# Reading mutations in an antibody against XisI

The target is the DNA element excision controlling factor XisI, from Cyanophyceae.

Target sequence: MDKLTEYSAIIRRILAEYVQLCNHRPNQDIETFLIVDEPNGHYIWMNLGWQKGDRITGMTVYIRLQNGKICIEEDWTENGIANDLVGAGINKEDIVLAFHEPKMRQYTDFAAAS

Starting antibody Fv, numbered sequentially along each chain: VH: QVQLVQSGAEVKKPGASVKVSCKASGYTFTDYNMHWVRQAPGQGLEWMGFINPFTGRTKYHQNFKDRVTMTRDTSISTAYMELSRLRSDDTAVYYCARGTSIVSRLDLLAYWGQGTTVTVSS VL: DIVMSQSPSSLSASVGDRVTITCKSSQSVFYVVVNIDLLAWYQQKPGKSPKLLIYWAFIRASGVPDRFSGSGSGTDFTLTISSLQPEDFATYYCQQSYNLLTFGQGTKLEIK

Structure prediction before any mutation:
């Protein structure tokens, strides 16, 4: 299995596990989705619904798989989705914290360029 | 069906090392973390750490990180735990246990080996 | 480490009794991202490996009888056996996975 296919499978599995857990307990008017655009390498953990009359719409995690790099565009998880990806077998050198400005990425254990 | 079969009982002298094996079957070995848990006679369960068999990455409890090494051989679906510089208070039953999630915080220890008794005596 | 404290350490009970075991964590084990308490209960009979009994505070593992139930949230959790059977005499452990893994010290349940 090539690296691109392997990384896609790991990303999908992690996000699917989170989405399934979010839907495990009844939540009155909020639904959680895994949205995947495989050909273009987009993976989104999305929430939609209503809470106390307010519209809820937003992504908890947004990952792009680009040129063999995993670019984390949004991450609202407590423990960082990047750590979950590494724990599941993805090389730190292939992960970009894209919500950081490019010049700040050199101060992490993760990749500076996408 | 998932099975975890561990190596047999060991008797060791203080200062020696022990290496316990855990052979997995009934699932894709590299898909789940393998945890190690020990239980001294008459005592509770003590988590030692885990290995990710896909990458070989490990996480050790602070109490063991200087003495424990967890490894695996994916060609034979076997995980190993080696504990060095043994002391008499390392006498315990050592279990392997398979996780249920690729995400370590969400892991559950649903499948256990039969345990391996390690006795450390002078 | 998150310290897990069980109460009582041991108890004696008769077949048919209702038994309650408590577990307190030194900090919350509620994972807000997924809205789940990361708390499990295990049963261990003498000479046997532990068996997963309850996970996510109240979900019974496959094959676990209905007389076992879990409840609680955050830091305070309870395992209840509604009508004790002869095969329920064992040691019970709670376990958190919120930060690393830690077990409670165990509660030994003996026949009276």
């Amino acid at each position: 299995m090539d690296k691109l296919t392997e990384y896609s499978a790991i990303i999908r599995r992690i996000l699917a596990e989170y989405v399934q857990l979010c839907n495990h307990r009844p939540n009155q008017d909020i639904e959680t989705f895994l949205i995947v655009d495989e050909p273009n390498g987009h993976y989104i953990w999305m929430n939609l619904g209503w809470q106390k009359g307010d519209r809820i719409t937003g992504m908890t995690v947004y990952i792009r798989l680009q040129n063999g790099k995993i670019c984390i565009e949004e991450d609202w998880t407590e423990n960082g989705i990047a750590n979950d990806l590494v724990g599941a077998g993805i090389n730190k050198e292939d992960i970009v914290l894209a919500f950081h400005e490019p010049k700040m990425r050199q101060y992490t254990d993760f990749a500076a360029a996408s | 069906q998932v099975q975890l079969v561990q190596s047999g009982a060991e008797v060791k002298k203080p200062g020696a090392s022990v290496k316990v094996s855990c052979k997995a079957s009934g699932y894709t070995f590299t898909d789940y973390n393998m945890h190690w848990v020990r239980q001294a006679p008459g005592q509770g369960l003590e988590w030692m750490g885990f290995i990710n068999p896909f990458t070989g990455r490990t996480k050790y409890h602070q109490n063991f990180k200087d003495r424990v090494t967890m490894t695996r051989d994916t060609s034979i679906s076997t995980a190993y735990m080696e504990l060095s510089r043994l002391r008499s208070d390392d006498t315990a039953v050592y279990y392997c246990a398979r996780g249920t999630s690729i995400v370590s915080r969400l892991d559950l220890l649903a499948y256990w080996g039969q345990g391996t008794t390690v006795t450390v005596s002078s | 480490d998150i310290v897990m404290s069980q109460s009582p350490s041991s108890l004696s009970a008769s077949v048919g009794d209702r038994v309650t075991i408590t577990c307190k964590s030194s900090q919350s084990v509620f994972y807000v991202v997924v809205n789940i308490d990361l708390l499990a209960w295990y049963q261990q009979k003498p000479g046997k490996s532990p068996k997963l009994l309850i996970y996510w505070a109240f979900i019974r593992a496959s094959g676990v009888p209905d007389r076992f139930s879990g409840s609680g949230s955050g830091t305070d959790f309870t395992l209840t056996i509604s009508s004790l059977q002869p095969e329920d005499f064992a040691t019970y452990y709670c376990q958190q996975s919120y930060n690393l893994l830690t077990f409670g010290q165990g509660t030994k349940l003996e026949i009276k």

Every structure and binding outcome here is a computed prediction rather than a measurement.

## Round 1: heavy I102V + V103L

Which way does heavy I102V + V103L shift predicted affinity?

Result: Sharply downward. In the starting design, the current lead, heavy Ile102 rests against target Arg13, Ile14 and Ala88, and heavy Val103 against target Ile14 and Tyr18. Shortening one CDR-H3 side chain while lengthening its neighbour may spoil the fit along this helix, but the variant cannot be placed reliably.

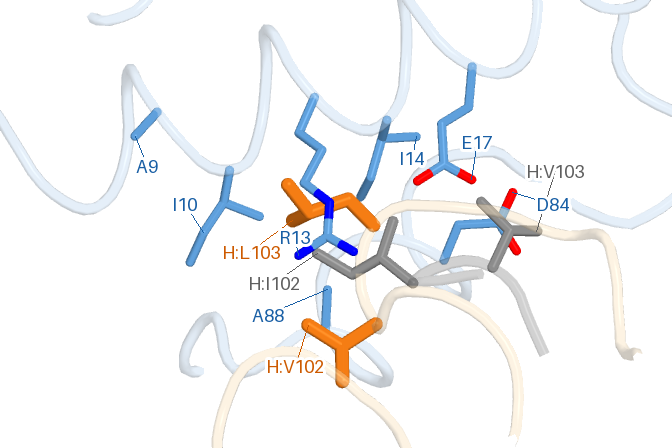
Heavy I102V + V103L laid onto the earlier pose near target Arg13, Ile14 and Ala88, with old side chains gray, new ones orange and target residues blue. In every panel, a dashed line is a polar contact in that particular model; the discussion ignores those that don't recur across predictions.

## Round 2: heavy L106R + light F30G

Should you expect heavy L106R + light F30G to leave binding intact?

Result: No, predicted binding changes much for the worse. Heavy Leu106 covers target Tyr18 and Leu21, whereas light Phe30 makes no lasting contact. A charge on that hydrophobic patch is a plausible cause, though glycine could also loosen CDR-L1, and the new pose is uncertain.

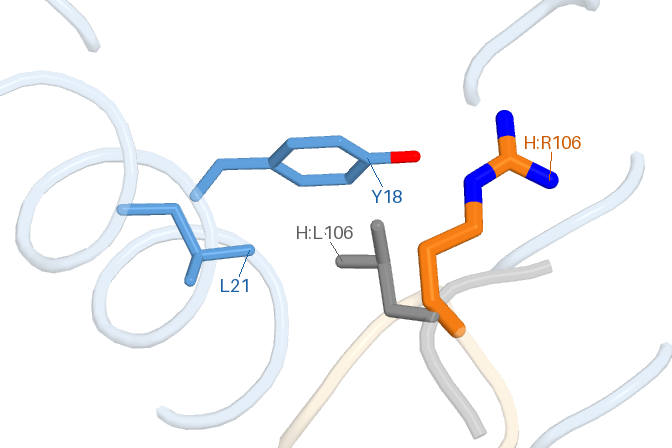
Heavy L106R laid onto the earlier pose beside target Tyr18 and Leu21.

## Round 3: light V34Y + W56R

Is the antibody predicted to bind worse than the current lead after light V34Y + W56R?

Result: Yes, it is expected to bind far worse. Light Val34 in CDR-L1 meets target Tyr18 and Leu21, and light Trp56 in CDR-L2 leans on the same leucine. No dependable pose emerges, but added bulk at one position or charge at the other could disturb this packing.

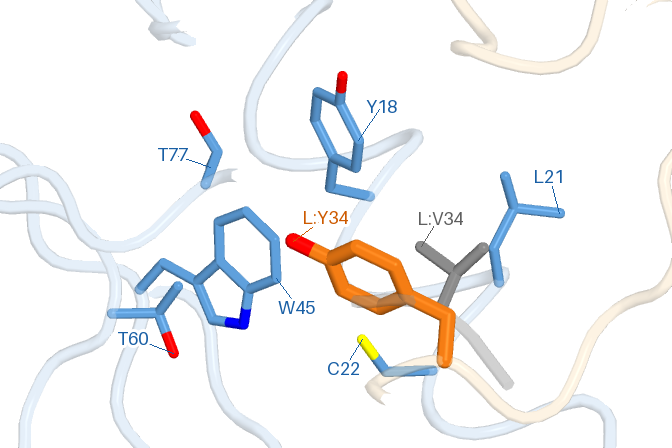
Light V34Y overlaid on the earlier pose near target Tyr18, Leu21 and Trp45.

## Round 4: heavy V103A + light V34L

In which direction does heavy V103A + light V34L move predicted affinity?

Result: Steeply downward. Both valines touch target Tyr18 in the current lead. Alanine may leave a gap and leucine may crowd its surroundings, though their contacts are unresolved and their effects cannot be separated.

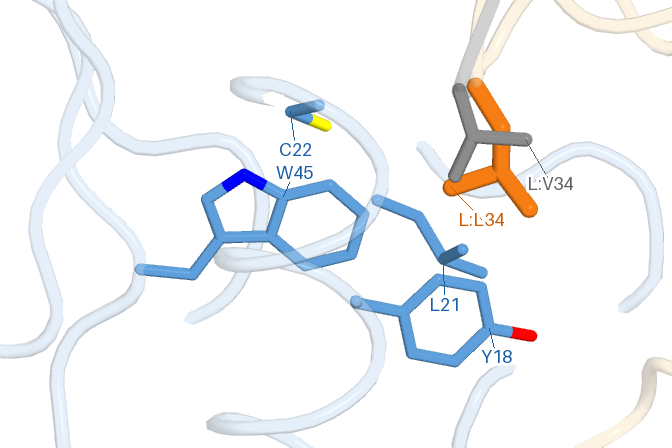
Light V34L laid onto the earlier pose near target Tyr18, Leu21 and Cys22.

## Round 5: heavy Y32V + light W56L

Would you expect heavy Y32V + light W56L to preserve binding or change it?

Result: Change it, with a large predicted loss. Heavy Tyr32 in CDR-H1 only grazes target Arg13, while light Trp56 lies against target Leu21. Both mutations replace a broad ring with a smaller branched group, perhaps costing packing or loop support. The variant has no trustworthy pose to settle which.

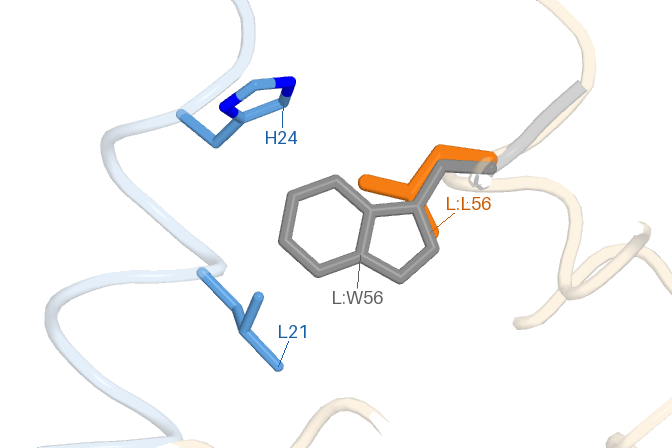
Light W56L overlaid on the earlier pose beside target Leu21 and His24.

## Round 6: light V34M

Does light V34M make a poorer predicted binder than the current lead?

Result: Yes, modelled binding is far weaker, and here a single mutation is responsible. Methionine is hydrophobic like valine, but longer and more flexible. Although its placement is uncertain, the loss suggests that the space beside target Tyr18 and Leu21 suits a compact side chain.

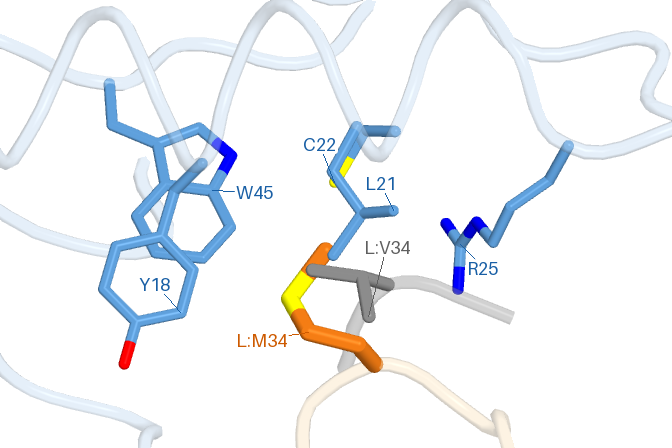
Light V34M with target Tyr18, Leu21, Cys22 and Trp45.

## Round 7: heavy S101K + light I59T

Does predicted affinity rise, fall or hold with heavy S101K + light I59T?

Result: It likely falls. Heavy Ser101 hydrogen-bonds to target Glu17, and light Ile59 has no regular partner on the target. Lysine might seem a natural match for glutamate, but a salt bridge needs suitable geometry, and no reliable pose shows one. Either mutation could contribute.

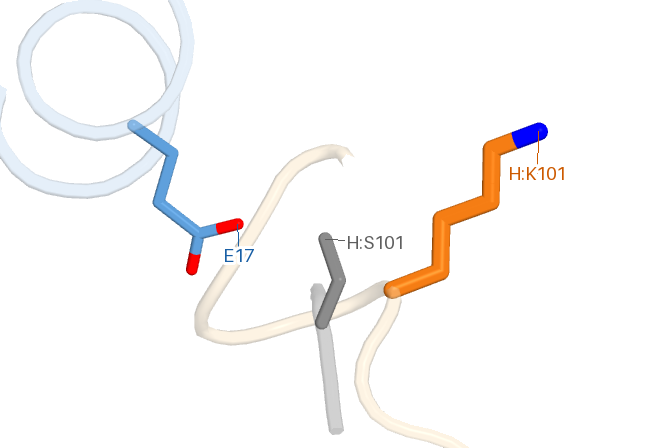
Heavy S101K laid onto the earlier pose beside target Glu17.

## Round 8: heavy Y32V + light V34T

Should you expect binding to stay the same after heavy Y32V + light V34T?

Result: No, it is predicted to weaken. Threonine resembles valine in shape but brings a hydroxyl to a position facing target Tyr18 and Leu21, where burying it could be costly. The pose is unsettled, however, and losing heavy Tyr32, which brushes target Arg13, may also matter.

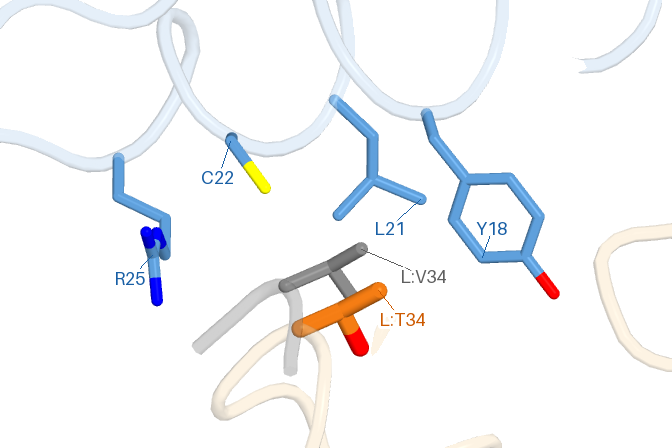
Light V34T with target Tyr18, Leu21, Cys22 and Arg25.

## Round 9: heavy S101N

Is predicted binding worse with heavy S101N than in the current lead?

Result: Yes, the computed loss is large. Asparagine can donate hydrogen bonds, but its amide may be unable to reproduce serine's bond to target Glu17. Its contacts cannot be assigned, yet polarity alone appears insufficient here.

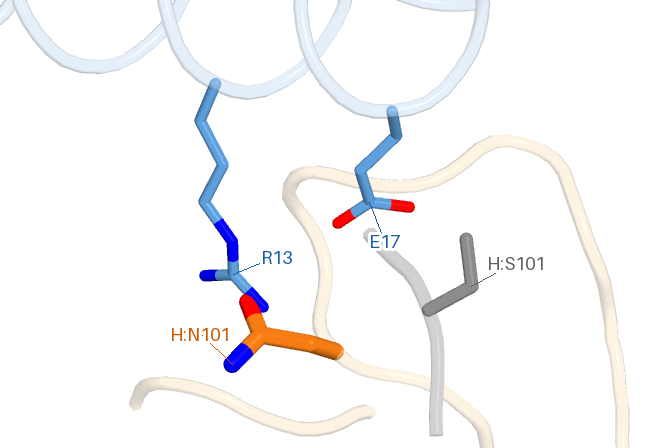
Heavy S101N overlaid on the earlier pose near target Arg13 and Glu17.

## Round 10: heavy V103H + light F58D

Where does heavy V103H + light F58D take predicted affinity?

Result: Far downward. Histidine puts a polar ring where heavy Val103 nestles against target Ile14 and Tyr18, while aspartate adds charge at a light-chain position with no stable contact. No clear pose results. Together with the leucine and alanine variants, this suggests valine fits well, although each carries a second mutation.

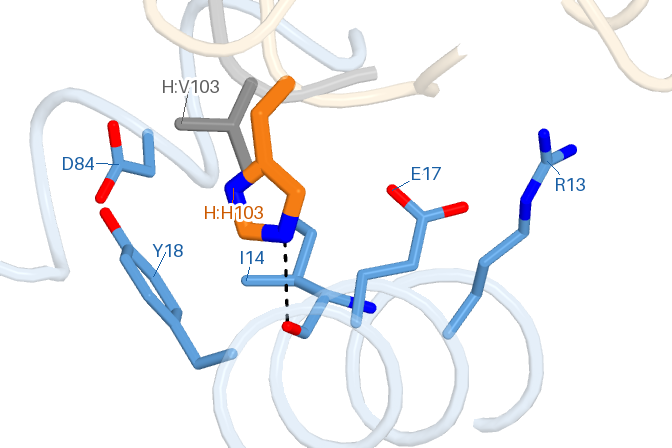
Heavy V103H with target Ile14, Glu17, Tyr18 and Asp84.

## Round 11: light W56Y + Y98H

Would you expect light W56Y + Y98H to alter binding or leave it intact?

Result: Leave it roughly intact, by prediction. Light Tyr56 only skims target Leu21, where tryptophan packs more fully, and light His98 loses tyrosine's hydrogen bond to target Glu78. These thinner contacts do not explain the tie, though an aromatic ring at light 56 may be tolerated better than arginine or leucine. No mutation so far is kept, and the starting design remains the current lead.

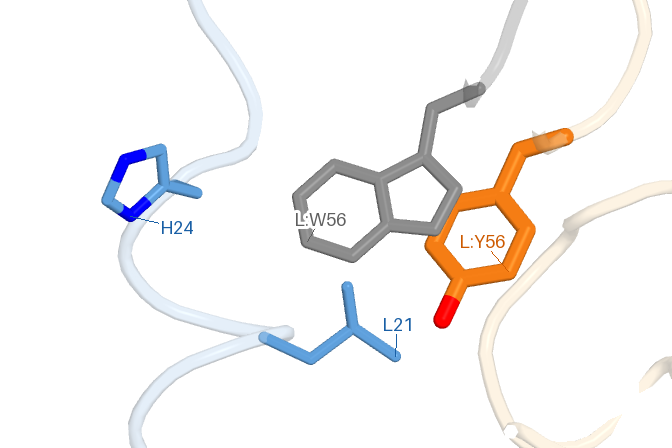
Light W56Y beside target Leu21 and His24.

## Round 12: heavy R57Y + R105Y

Is the antibody a worse predicted binder than the current lead after heavy R57Y + R105Y?

Result: No, it is expected to bind better, and it becomes the current lead. In CDR-H2, heavy Arg57 touches target Val86, whereas tyrosine also covers target Gly87 and Gly89. Glycines expose backbone on which a flat ring can plausibly lie.

Heavy Tyr105 keeps arginine's contact with target Asn79 and also reaches Asp84. Elsewhere, light Val32 and Val33 gain backbone hydrogen bonds to target Glu78. The credit belongs to the pair of mutations.

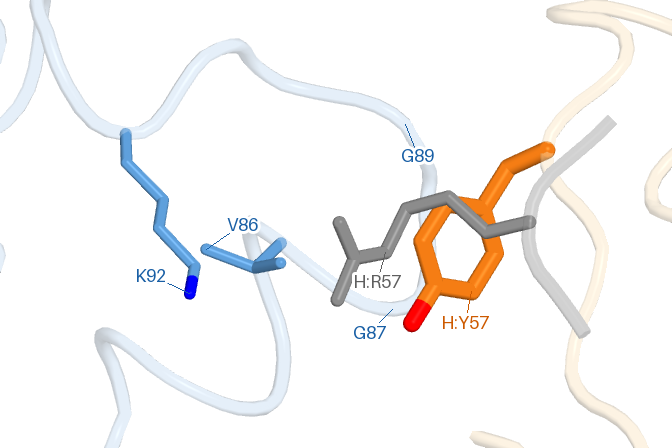
Heavy R57Y with target Val86, Gly87 and Gly89.

## Round 13: heavy S101F + light Y31L

Which way does predicted affinity move with heavy S101F + light Y31L?

Result: Upward, and both mutations join the current lead. Heavy Phe101 trades serine's hydrogen bond for packing against target Glu17 and Leu21, probably extending the hydrophobic interface. Light Leu31 still touches target Glu78 but gives up tyrosine's hydrogen bond to target Tyr18 and its packing against Tyr18 and Asn79.

Meanwhile, heavy Tyr105 gains a hydrogen bond to target Tyr18, the backbone of heavy Val103 bonds to target Glu17, and light Ile36 reaches target His24. Both target residues that lose a hydrogen bond thus find another partner, which may make the exchange affordable.

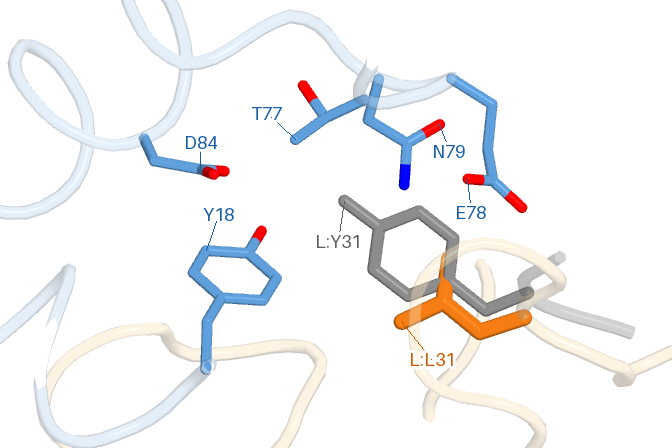
Light Y31L with target Tyr18, Glu78 and Asn79.

## Round 14: heavy Y105R

Should you expect heavy Y105R to leave binding as it is, or change it?

Result: Change it, with a predicted gain, so the original arginine returns to the current lead. Heavy Tyr105 hydrogen-bonds to target Tyr18 and Asp84 and lies against Asn79 and Asp84. Arginine retains the Asn79 contact and forms a salt bridge with target Asp84. Heavy Val103 now touches that aspartate too, and light Tyr98 hydrogen-bonds to target Asn79.

The same arginine lacks this salt bridge in the starting design, so its value seems to depend on the surrounding mutations.

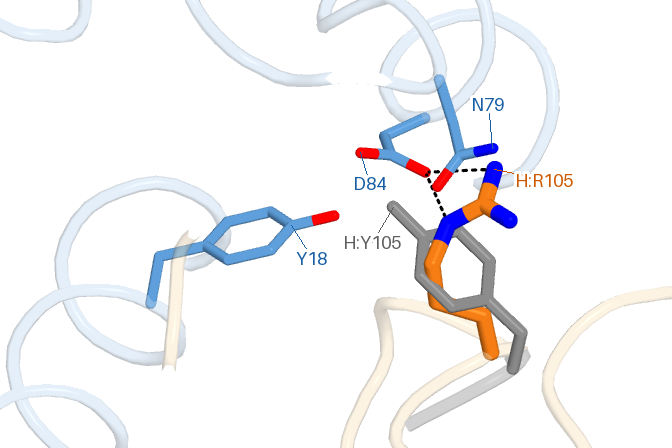
Heavy Y105R with target Tyr18, Asn79 and Asp84.

## Round 15: heavy Y57L + I102V

Does heavy Y57L + I102V give weaker predicted binding than the current lead?

Result: Yes, modelled binding is far weaker, and neither mutation is kept. Heavy Tyr57 spans target Val86 through Gly89, but leucine holds no lasting contact. Heavy Ile102 rests on target Arg13 and Ile14 with a backbone bond to Glu17, whereas valine merely grazes target His100 in a shifted pose. Light Tyr98 also loses its bond to target Asn79. Trimming both side chains may remove anchors that position the antibody.

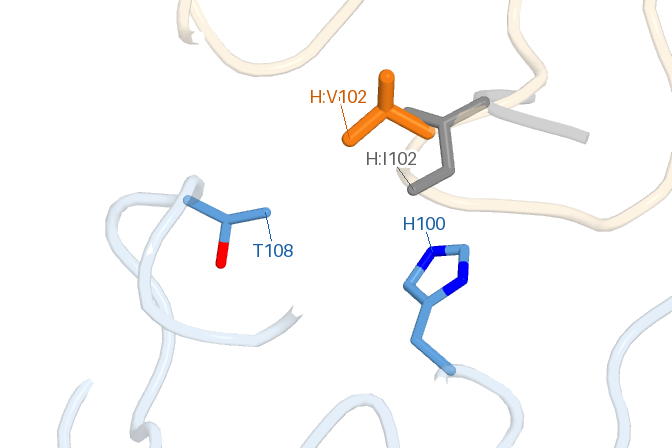
Heavy I102V near target His100 and Thr108, with the old binder laid onto the new pose.

## The final design

The best design is that of round 14, which differs from the start by heavy R57Y + heavy S101F + light Y31L. It is predicted to bind far better than the start, and its interface is modelled with confidence.

Final sequence: VH: QVQLVQSGAEVKKPGASVKVSCKASGYTFTDYNMHWVRQAPGQGLEWMGFINPFTGYTKYHQNFKDRVTMTRDTSISTAYMELSRLRSDDTAVYYCARGTFIVSRLDLLAYWGQGTTVTVSS VL: DIVMSQSPSSLSASVGDRVTITCKSSQSVFLVVVNIDLLAWYQQKPGKSPKLLIYWAFIRASGVPDRFSGSGSGTDFTLTISSLQPEDFATYYCQQSYNLLTFGQGTKLEIK

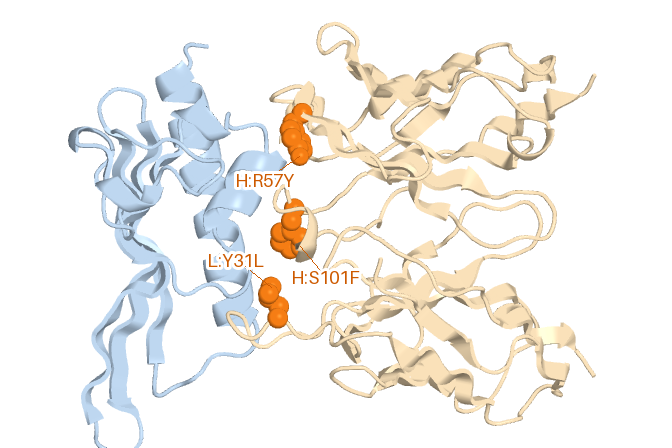
The whole final complex, with the target pale blue, the binder pale orange and side chains that differ from the start as orange spheres.

## What XisI wants from a binder

The predictions favor close hydrophobic packing along the target helix bearing Ile14, Tyr18 and Leu21. Heavy Ile102, Val103 and Leu106 and light Val34 supply branched side chains, flanked by aromatic rings at heavy 101 and light 56. The CDR-H3 backbone provides hydrogen bonds to target Glu17.

Around that core, they favor tyrosine at heavy 57 over target Val86 through Gly89 and, in this setting, arginine at heavy 105 opposite target Asp84. Light Leu31, tested only with heavy Phe101, sits against target Glu78 while the neighbouring CDR-L1 backbone bonds to it.

The clearest things to avoid are methionine at light 34 and asparagine at heavy 101, each tested alone. Paired mutations also argue, less directly, against resizing the branched core residues or placing charged or polar groups on the hydrophobic patch.